Designing a minibinder against a DUF1320 domain-containing protein

This site asks a binder to handle several kinds of chemistry at once: arginines project from a helical surface, while loops mix nonpolar side chains, acidic groups and exposed backbone. The target is a DUF1320 domain-containing protein from Microbacteriaceae, and the binder is a helical minibinder of 88 residues. All structures and binding outcomes here are predicted, not measured.

Target sequence: MAIITTYATLEDIRMKAGFEKASNLADRHVREARRSAQAEIDSALAIRYTVPFVPVPEKIRTLTIKLAAYTLKHDAYGDVASQKALEALRKQLQDLADGDTPITDELGVDLSTSEGVAYDFGDQDRAFTIGQRF

Starting binder sequence: SLEKFKEMVKVIREHFKLDDPEEAKAVVSVFRESREALLEAMRPAGENMKKYFMRKFGVSYKEADKVYLEAFELVMKELAKEVERAEQ

Backbone model:
């Protein structure tokens, strides 16, 4: 069972998607799109961060809103623009996973975790950075 | 201190501010059956909350963990009441 912090509100997602007053879009569909977006974000970022993010960084909130909103728009319209937006967001997500831009908390602290790889070289951090001496 | 406790309560409240009624009922159900199972299921989130608390207040993990567990109990009781009220 995954207990996932809600990264963004249904209202913000509806507003971004342009469905803030659309009575034909049930809350369960918006929740499903949000859940899918959050799972995608967590799955991609777990290599570099401890997920779920709590408190939720602004970058994660914004990414969740955009992914969910464009998923809803693409599901509704099948349009190329929404598909391109989703592709760009997924590239952005991959770039974050690669460490191109750190995700920080409100205190400005980089939330990335050290991989066990550097720690496994013993003494540990310095041994890793030496390059070859032996 | 009371100030640090209130901040941890606030962080945990933000985590459990669920706008999905079925998820909220599921979380409360797990808590009622096994507090330890819920704590384990949310361990990564709980660790992030404790790390944030340590950064904000400059306290040890041991202190953060103690405060976290106390605040967790309070927030879960609040959530359980909210779930009961929504079912009425």
């Amino acid at each position: 069972m995954a207990i996932i912090t809600t990264y963004a509100t249904l209202e913000d997602i509806r507003m971004k998607a342009g469905f803030e007053k659309a009575s034909n879009l049930a809350d369960r569909h918006v929740r499903e799109a949000r859940r899918s977006a959050q799972a995608e974000i967590d799955s991609a970022l777990a290599i570099r961060y401890t997920v779920p993010f709590v408190p939720v960084p602004e970058k994660i909130r914004t990414l969740t809103i955009k992914l969910a909103a464009y998923t809803l728009k693409h599901d509704a319209y099948g349009d190329v623009a929404s598909q391109k937006a989703l592709e760009a967001l997924r590239k952005q997500l991959q770039d974050l996973a690669d460490g191109d831009t750190p995700i920080t908390d409100e205190l400005g602290v980089d939330l990335s975790t050290s991989e066990g790889v550097a720690y496994d070289f013993g003494d540990q951090d310095r041994a890793f950075t030496i390059g070859q001496r032996f | 201190s009371l100030e640090k406790f209130k901040e941890m309560v606030k962080v945990i409240r933000e985590h459990f501010k669920l706008d999905d009624p079925e998820e909220a009922k599921a979380v409360v159900s797990v808590f009622r059956e096994s507090r330890e199972a819920l704590l384990e299921a949310m361990r990564p989130a709980g660790e992030n909350m404790k790390k944030y608390f340590m950064r904000k207040f400059g306290v040890s993990y041991k202190e953060a963990d103690k405060v976290y567990l106390e605040a967790f109990e309070l927030v879960m009781k609040e959530l359980a009441k909210e779930v009961e009220r929504a079912e009425q």

Each variant is made from the working design, the best one so far, and is compared with it.

1. R13K exchanges one positive side chain for another in binder helix 1, where Arg13 has no lasting contact with the target. Our calculations indicate that the substitution is neutral toward complex formation, and it is not kept. Lysine is equally uninvolved, which probably explains the indifference.

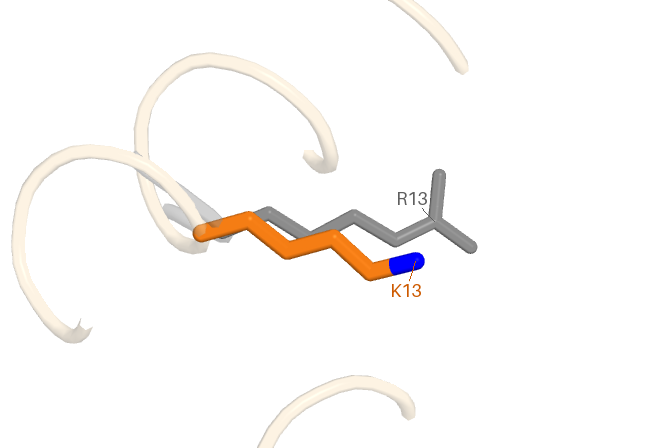
R13K, with the old binder overlaid on the new pose, the old side chain gray and the new one orange; target residues, blue in close-ups, are too distant to appear. Here and below, any dashes link polar atoms that lie close in one sampled model; some don't hold up in repeat predictions, and the text doesn't count them.

2. E23R reverses a charge in binder helix 2, where Glu23 only grazes target Ile4 and Arg35. With E23R in place, predicted binding is far weaker than for the working design, so Glu23 stays. The arginine rests against target Ile4 and hydrogen bonds to its backbone and to target Thr6. These gains are probably outweighed by the cost of bringing positive charge near the target's arginines.

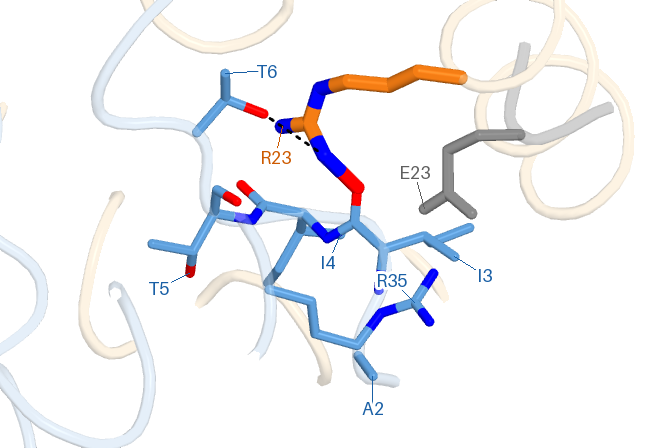
E23R with target residues Ala2 through Thr6 and Arg35.

3. H15N and K17A come together. His15, in binder helix 1, hydrogen bonds to target Thr5 and lies against Thr5 and Val54, while Lys17, in the following loop, brushes target Thr6. Our model estimates that the pair boosts binding, and this variant becomes the working design. The binder shifts on the target. Its Asn15 contacts target Val54 and hydrogen bonds to the backbone of Thr6 and Val56, and its Ala17 forms a backbone-to-backbone hydrogen bond with target Ile4. Better pairing with the target's loop backbone may explain the gain, but neither substitution can be credited alone.

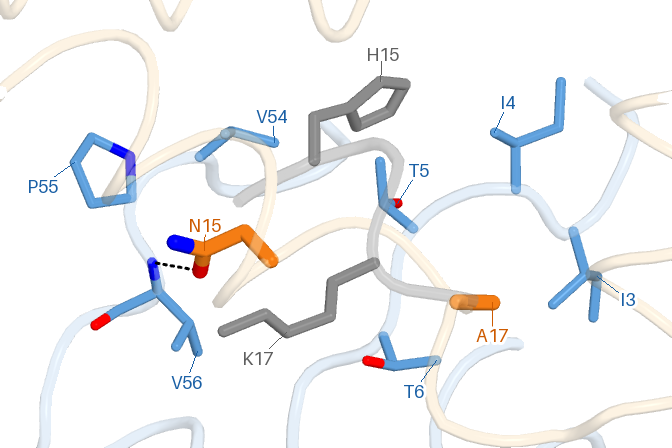
H15N and K17A with target residues Ile3 through Thr6 and Val54 through Val56.

4. K56E replaces a lysine in binder helix 3 that forms a salt bridge with target Glu106. Our calculations indicate that the substitution disfavors complex formation, and it is dropped. The glutamate only skims target Leu107, and binder Tyr52 loses its packing against target Glu106. The likely cause is that an attractive charge pair gives way to an acid facing an acidic loop.

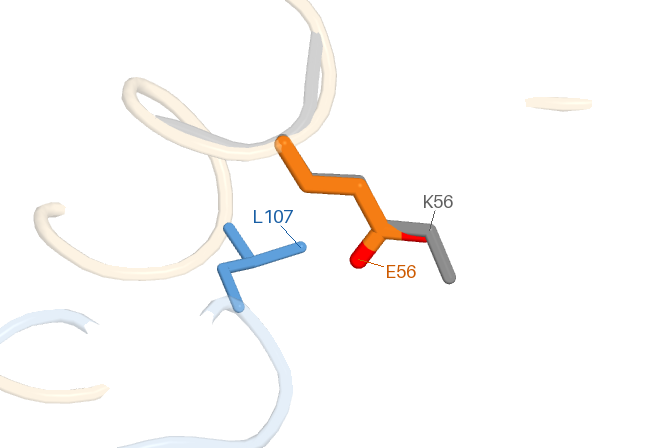
K56E near target Leu107, with the old binder overlaid on the new pose.

5. F16K puts a flexible, charged side chain in binder helix 1, where Phe16 rests on target Thr5. With F16K in place, binding is predicted to be weaker, and the working design keeps Phe16. The lysine makes only glancing contact with target Ile4 and Thr6, and binder Asn15 trades its hydrogen bond to the target's Val56 backbone for one to Thr5. Lysine is probably a poor substitute for a bulky nonpolar ring in this spot.

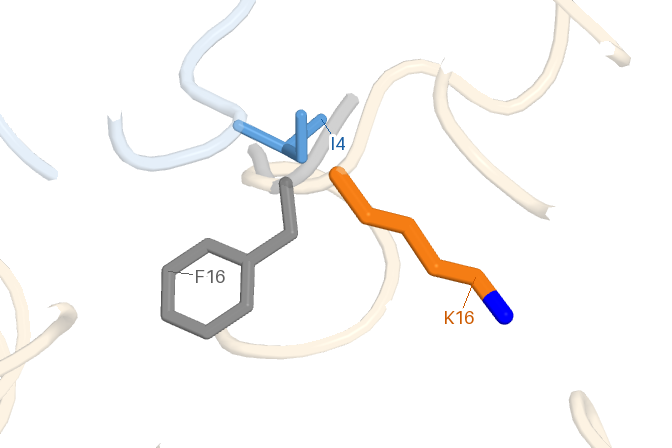
F16K near target Ile4, with the old binder overlaid on the new pose.

6. V11H and N15L both alter binder helix 1. Val11 sits against target Pro55, and Asn15 touches target Val54 while hydrogen bonding to the backbone of Thr6 and Val56. Our model estimates that the pair diminishes binding, so neither is kept. The histidine scarcely reaches target Pro55, the leucine lies on target Thr5 without the former hydrogen bonds, and binder Ala17 loses its backbone bond to target Ile4. Disrupted backbone pairing is a plausible cause, though the two substitutions cannot be separated.

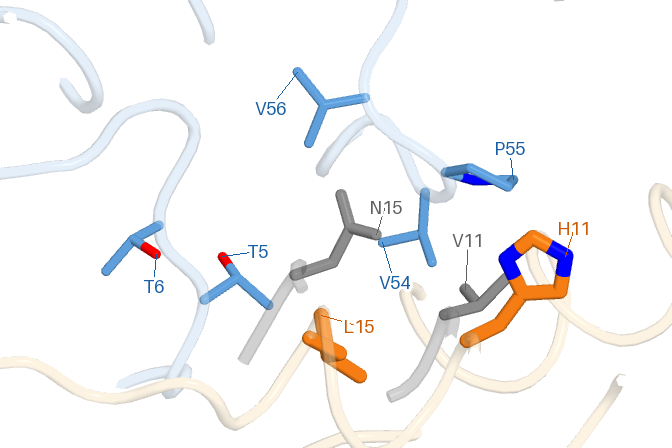
V11H and N15L with target Thr5, Thr6 and Val54 through Val56.

7. F16W enlarges the ring of binder Phe16, the helix 1 residue that contacts target Thr5. Our calculations indicate no real effect on complex formation, and Phe16 remains. Tryptophan touches target Ile4, Thr5 and Thr6 only lightly. Both tryptophan and lysine give up the close Thr5 contact, yet only lysine is penalized, suggesting that aromatic or nonpolar bulk matters more than that particular contact.

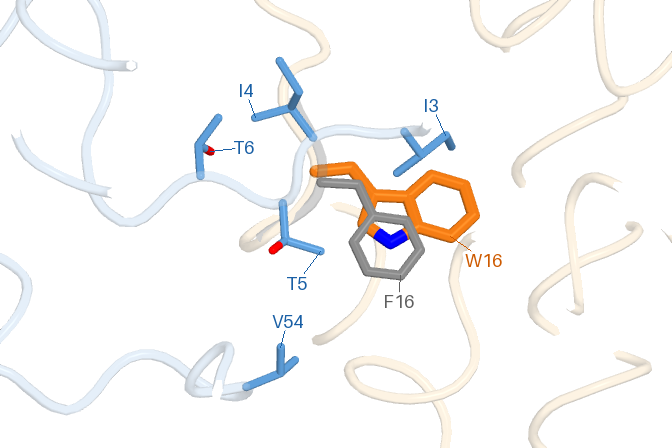
F16W with target residues Ile3 through Thr6 and Val54.

8. N48L removes an amide from binder helix 3, where Asn48 lies against target Thr50 and hydrogen bonds to the backbone of Thr50 and Pro52. With N48L in place, predicted binding is about the same, and the working design is unchanged. Leucine's side chain cannot form those bonds but settles against target Val54. The new nonpolar contact may offset the lost polar ones.

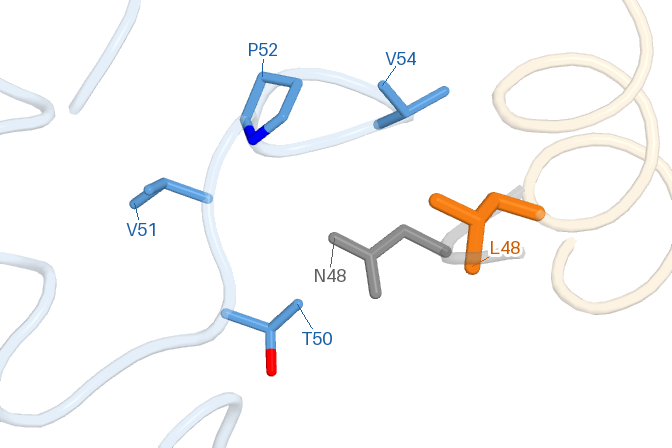
N48L with target Thr50, Val51, Pro52 and Val54.

9. N15Y and L38Y introduce tyrosines into binder helices 1 and 3. Asn15 contacts target Val54 and the backbone of Thr6 and Val56, whereas Leu38 just brushes target Ile4. Our model estimates that the pair diminishes binding, and both are discarded. Binder Tyr15 lies against target Thr5 and Val54, and binder Tyr38 against target Met1 and Ile3, but the hydrogen bonds from binder positions 15 and 17 disappear. As in variant 6, a bulkier residue at position 15 may disturb backbone pairing, although L38Y could also contribute.

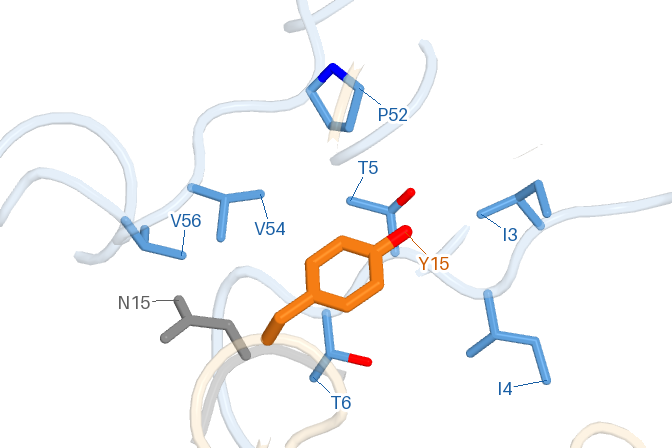
N15Y with target residues Ile3 through Thr6, Pro52, Val54 and Val56.

10. P44Y replaces a proline in binder helix 3 that makes marginal contact with target Val51 and Pro52. Our calculations indicate that the substitution is neutral toward complex formation, so it is not adopted. Tyrosine meets the same residues just as faintly, and its larger ring apparently finds little extra surface to cover.

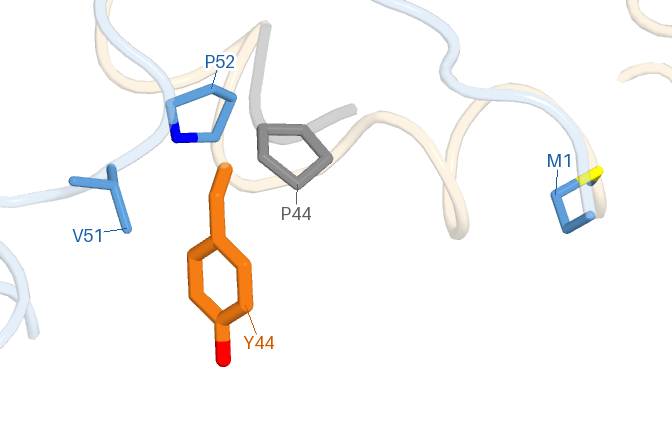
P44Y with target Met1, Val51 and Pro52.

11. A71G removes a methyl group from binder helix 4, where Ala71 has no consistent target contact. With A71G in place, predicted binding is stronger, and the substitution joins the working design. Glycine also stays out of the interface. Elsewhere, binder Leu18 and Met76 now meet target Ile4, and binder Glu7 is no longer close to the like-charged target Glu106. Binder Val11 loses its contact with target Pro55, and binder Asn15 its backbone bond to target Thr6. A small rearrangement of the binder may be responsible, but no direct contact explains the gain.

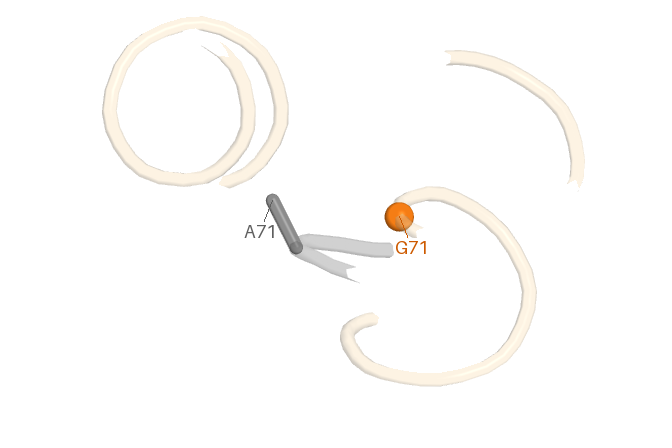
A71G, with no target residue near enough to be drawn.

12. N48Q lengthens binder Asn48, the helix 3 amide that touches target Thr50 and bonds to the backbone of Thr50 and Pro52. Our model estimates that this diminishes binding, so Asn48 is retained. Glutamine preserves those interactions and also reaches target Val54, but binder Ala45 loses contact with target Pro52, and binder Phe16 and Met76 with target Ile4. Since leucine is tolerated in variant 8, the difficulty may be that holding the same hydrogen bonds with a longer side chain loosens packing elsewhere.

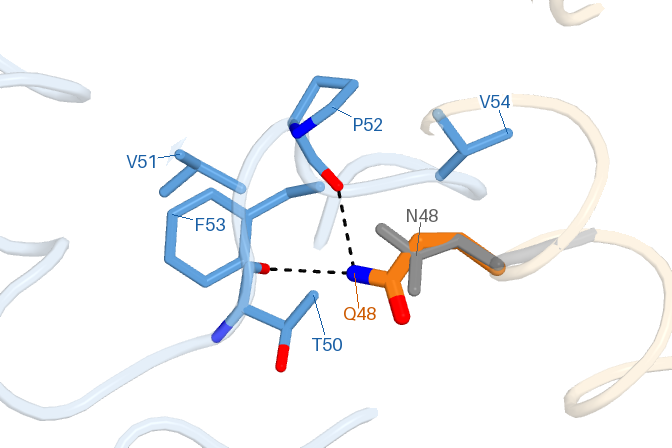
N48Q with target residues Thr50 through Val54, the old binder overlaid on the new pose.

13. E23D shortens Glu23 in binder helix 2, which by now lies along target Arg31 and forms a salt bridge with Arg34. Our calculations indicate that complex formation is essentially unaffected, and Glu23 stays. Aspartate pairs with target Arg35 instead. Taken with E23R, this suggests that the sign of the charge matters more than side-chain length or the choice of arginine partner.

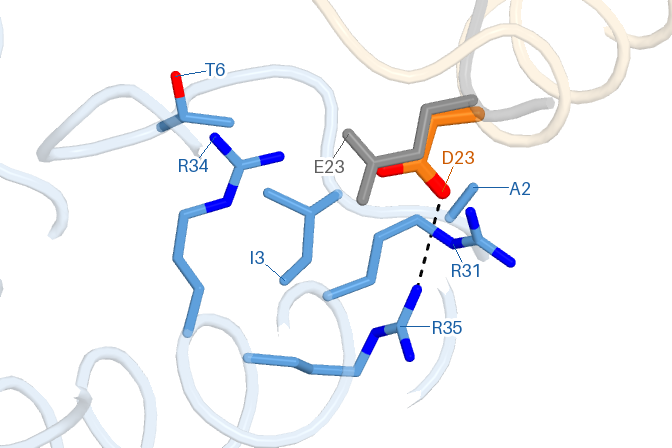
E23D with target Ala2, Ile3, Thr6, Arg31, Arg34 and Arg35.

14. Y61E replaces a tyrosine in binder helix 4 that leans on target Phe134. With Y61E in place, binding is expected to be weaker, and the variant is set aside. Glutamate finds no stable partner on the target, and binder Leu18 and Met76 lose their contact with target Ile4. The cost may come from the lost aromatic packing, the changes around Ile4, or both.

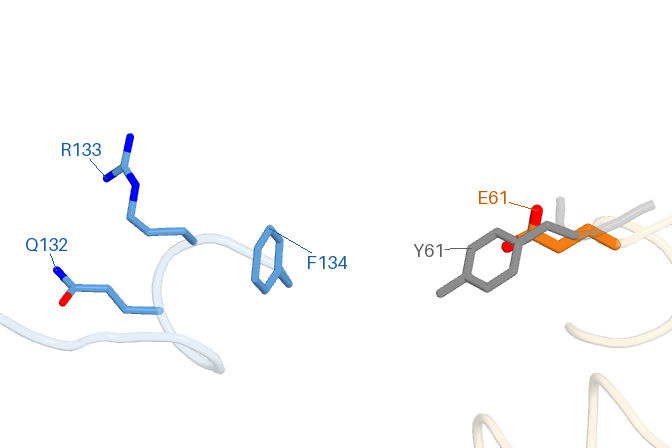
Y61E with target Gln132, Arg133 and Phe134.

15. K62F changes the next residue in binder helix 4, a lysine with no persistent target contact. Our model estimates that binding does not change, and Lys62 is kept. Phenylalanine does not engage the target either, so the added nonpolar surface presumably goes unused.

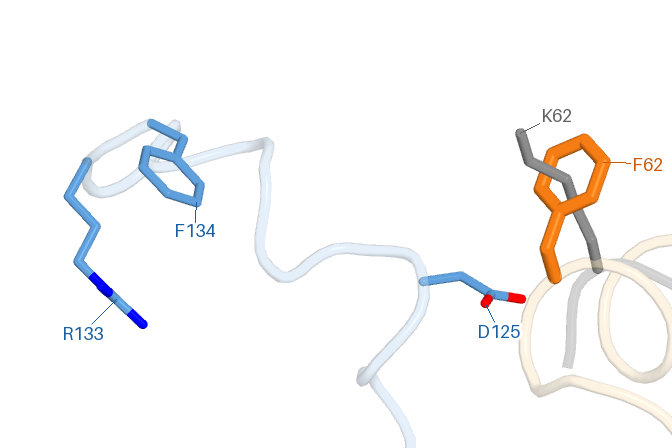
K62F with target Asp125, Arg133 and Phe134.

16. M42N places a short amide in binder helix 3, where Met42 rests against target Ile4. Our calculations indicate that the substitution favors complex formation, and it enters the working design. Asparagine keeps the Ile4 contact and hydrogen bonds to the backbone of target Ala2 and Ile4. Binder Val30 and Leu38 also gain contact with target Ala2, and binder Glu22 with target Arg31, while binder Met76 leaves Ile4. The amide probably helps by satisfying exposed backbone groups that methionine could only cover.

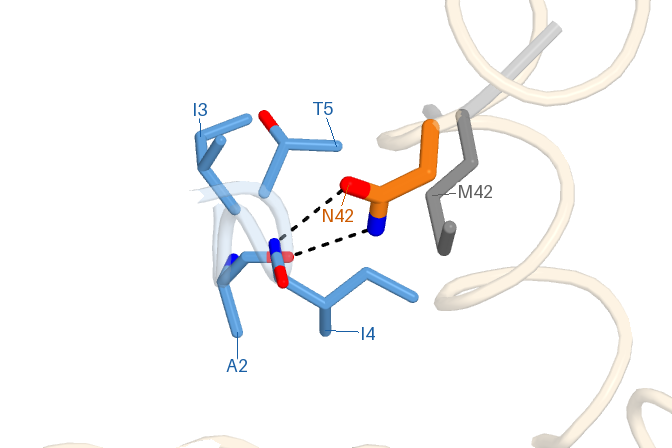
M42N with target residues Ala2 through Thr5.

17. D19Q neutralizes and lengthens Asp19, a binder loop residue that forms a salt bridge with target Arg34, touches target Leu10 and hydrogen bonds to the Leu10 backbone. With D19Q in place, predicted binding is far weaker, so Asp19 stays. Glutamine holds no steady contact and the binder shifts. Binder Leu18, Asp20 and Glu23 lose their interactions with target Ile4, Leu10 and Arg35, respectively. The short carboxylate appears to anchor this region by matching both a charge and a backbone group.

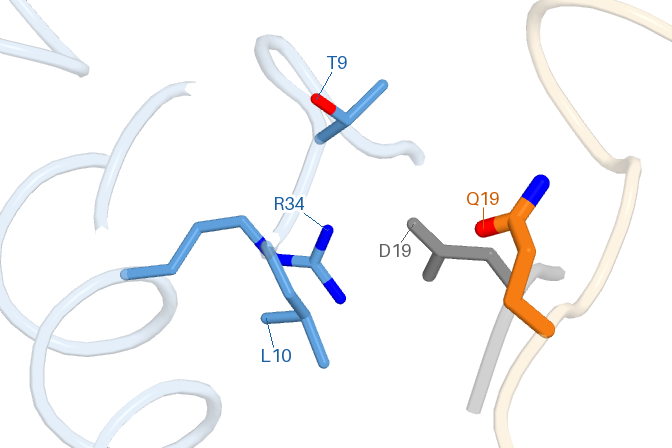
D19Q with target Thr9, Leu10 and Arg34.

The best design overall is variant 16, which carries H15N, K17A, M42N and A71G. It is predicted to bind far better than the starting design, and its interface is modelled with confidence.

Final binder sequence: SLEKFKEMVKVIRENFALDDPEEAKAVVSVFRESREALLEANRPAGENMKKYFMRKFGVSYKEADKVYLEGFELVMKELAKEVERAEQ

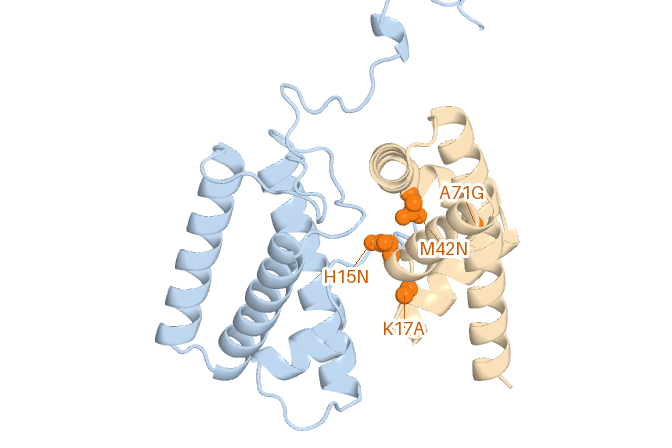
The final complex, with the target pale blue, the binder pale orange and the side chains that differ from the start shown as orange spheres.

The predictions favor a binder that matches the target's charged patches. Binder Asp19, Asp20 and Glu23 face target Arg31, Arg34 and Arg35, with aspartate preferred over glutamine at position 19 and either acid tolerated at 23. Binder Arg55 and Lys56 supply positive charge to target Asp105 and Glu106. Along the target's loops, the predictions favor short amides: binder Asn42 bonds to the backbone of target Ala2 and Ile4, and binder Asn48 to that of target Thr50 and Pro52, although leucine is tolerated at 48. Binder Asn15 and Ala17 are favored as a pair.

Nonpolar packing completes the modelled interface, with binder Phe16, Leu18, Val27 and Phe72 around target Ile4, and binder Ala45, Met49 and Tyr52 along target Pro52, Val54 and Pro55. The predictions favor keeping aromatic residues at binder positions 16 and 61, and glycine at 71, whose effect seems indirect. They argue most strongly against glutamine at binder position 19 and arginine at 23. They also disfavor glutamate at 56 or 61, lysine at 16, glutamine at 48 and, on the evidence of paired substitutions only, leucine or tyrosine at 15.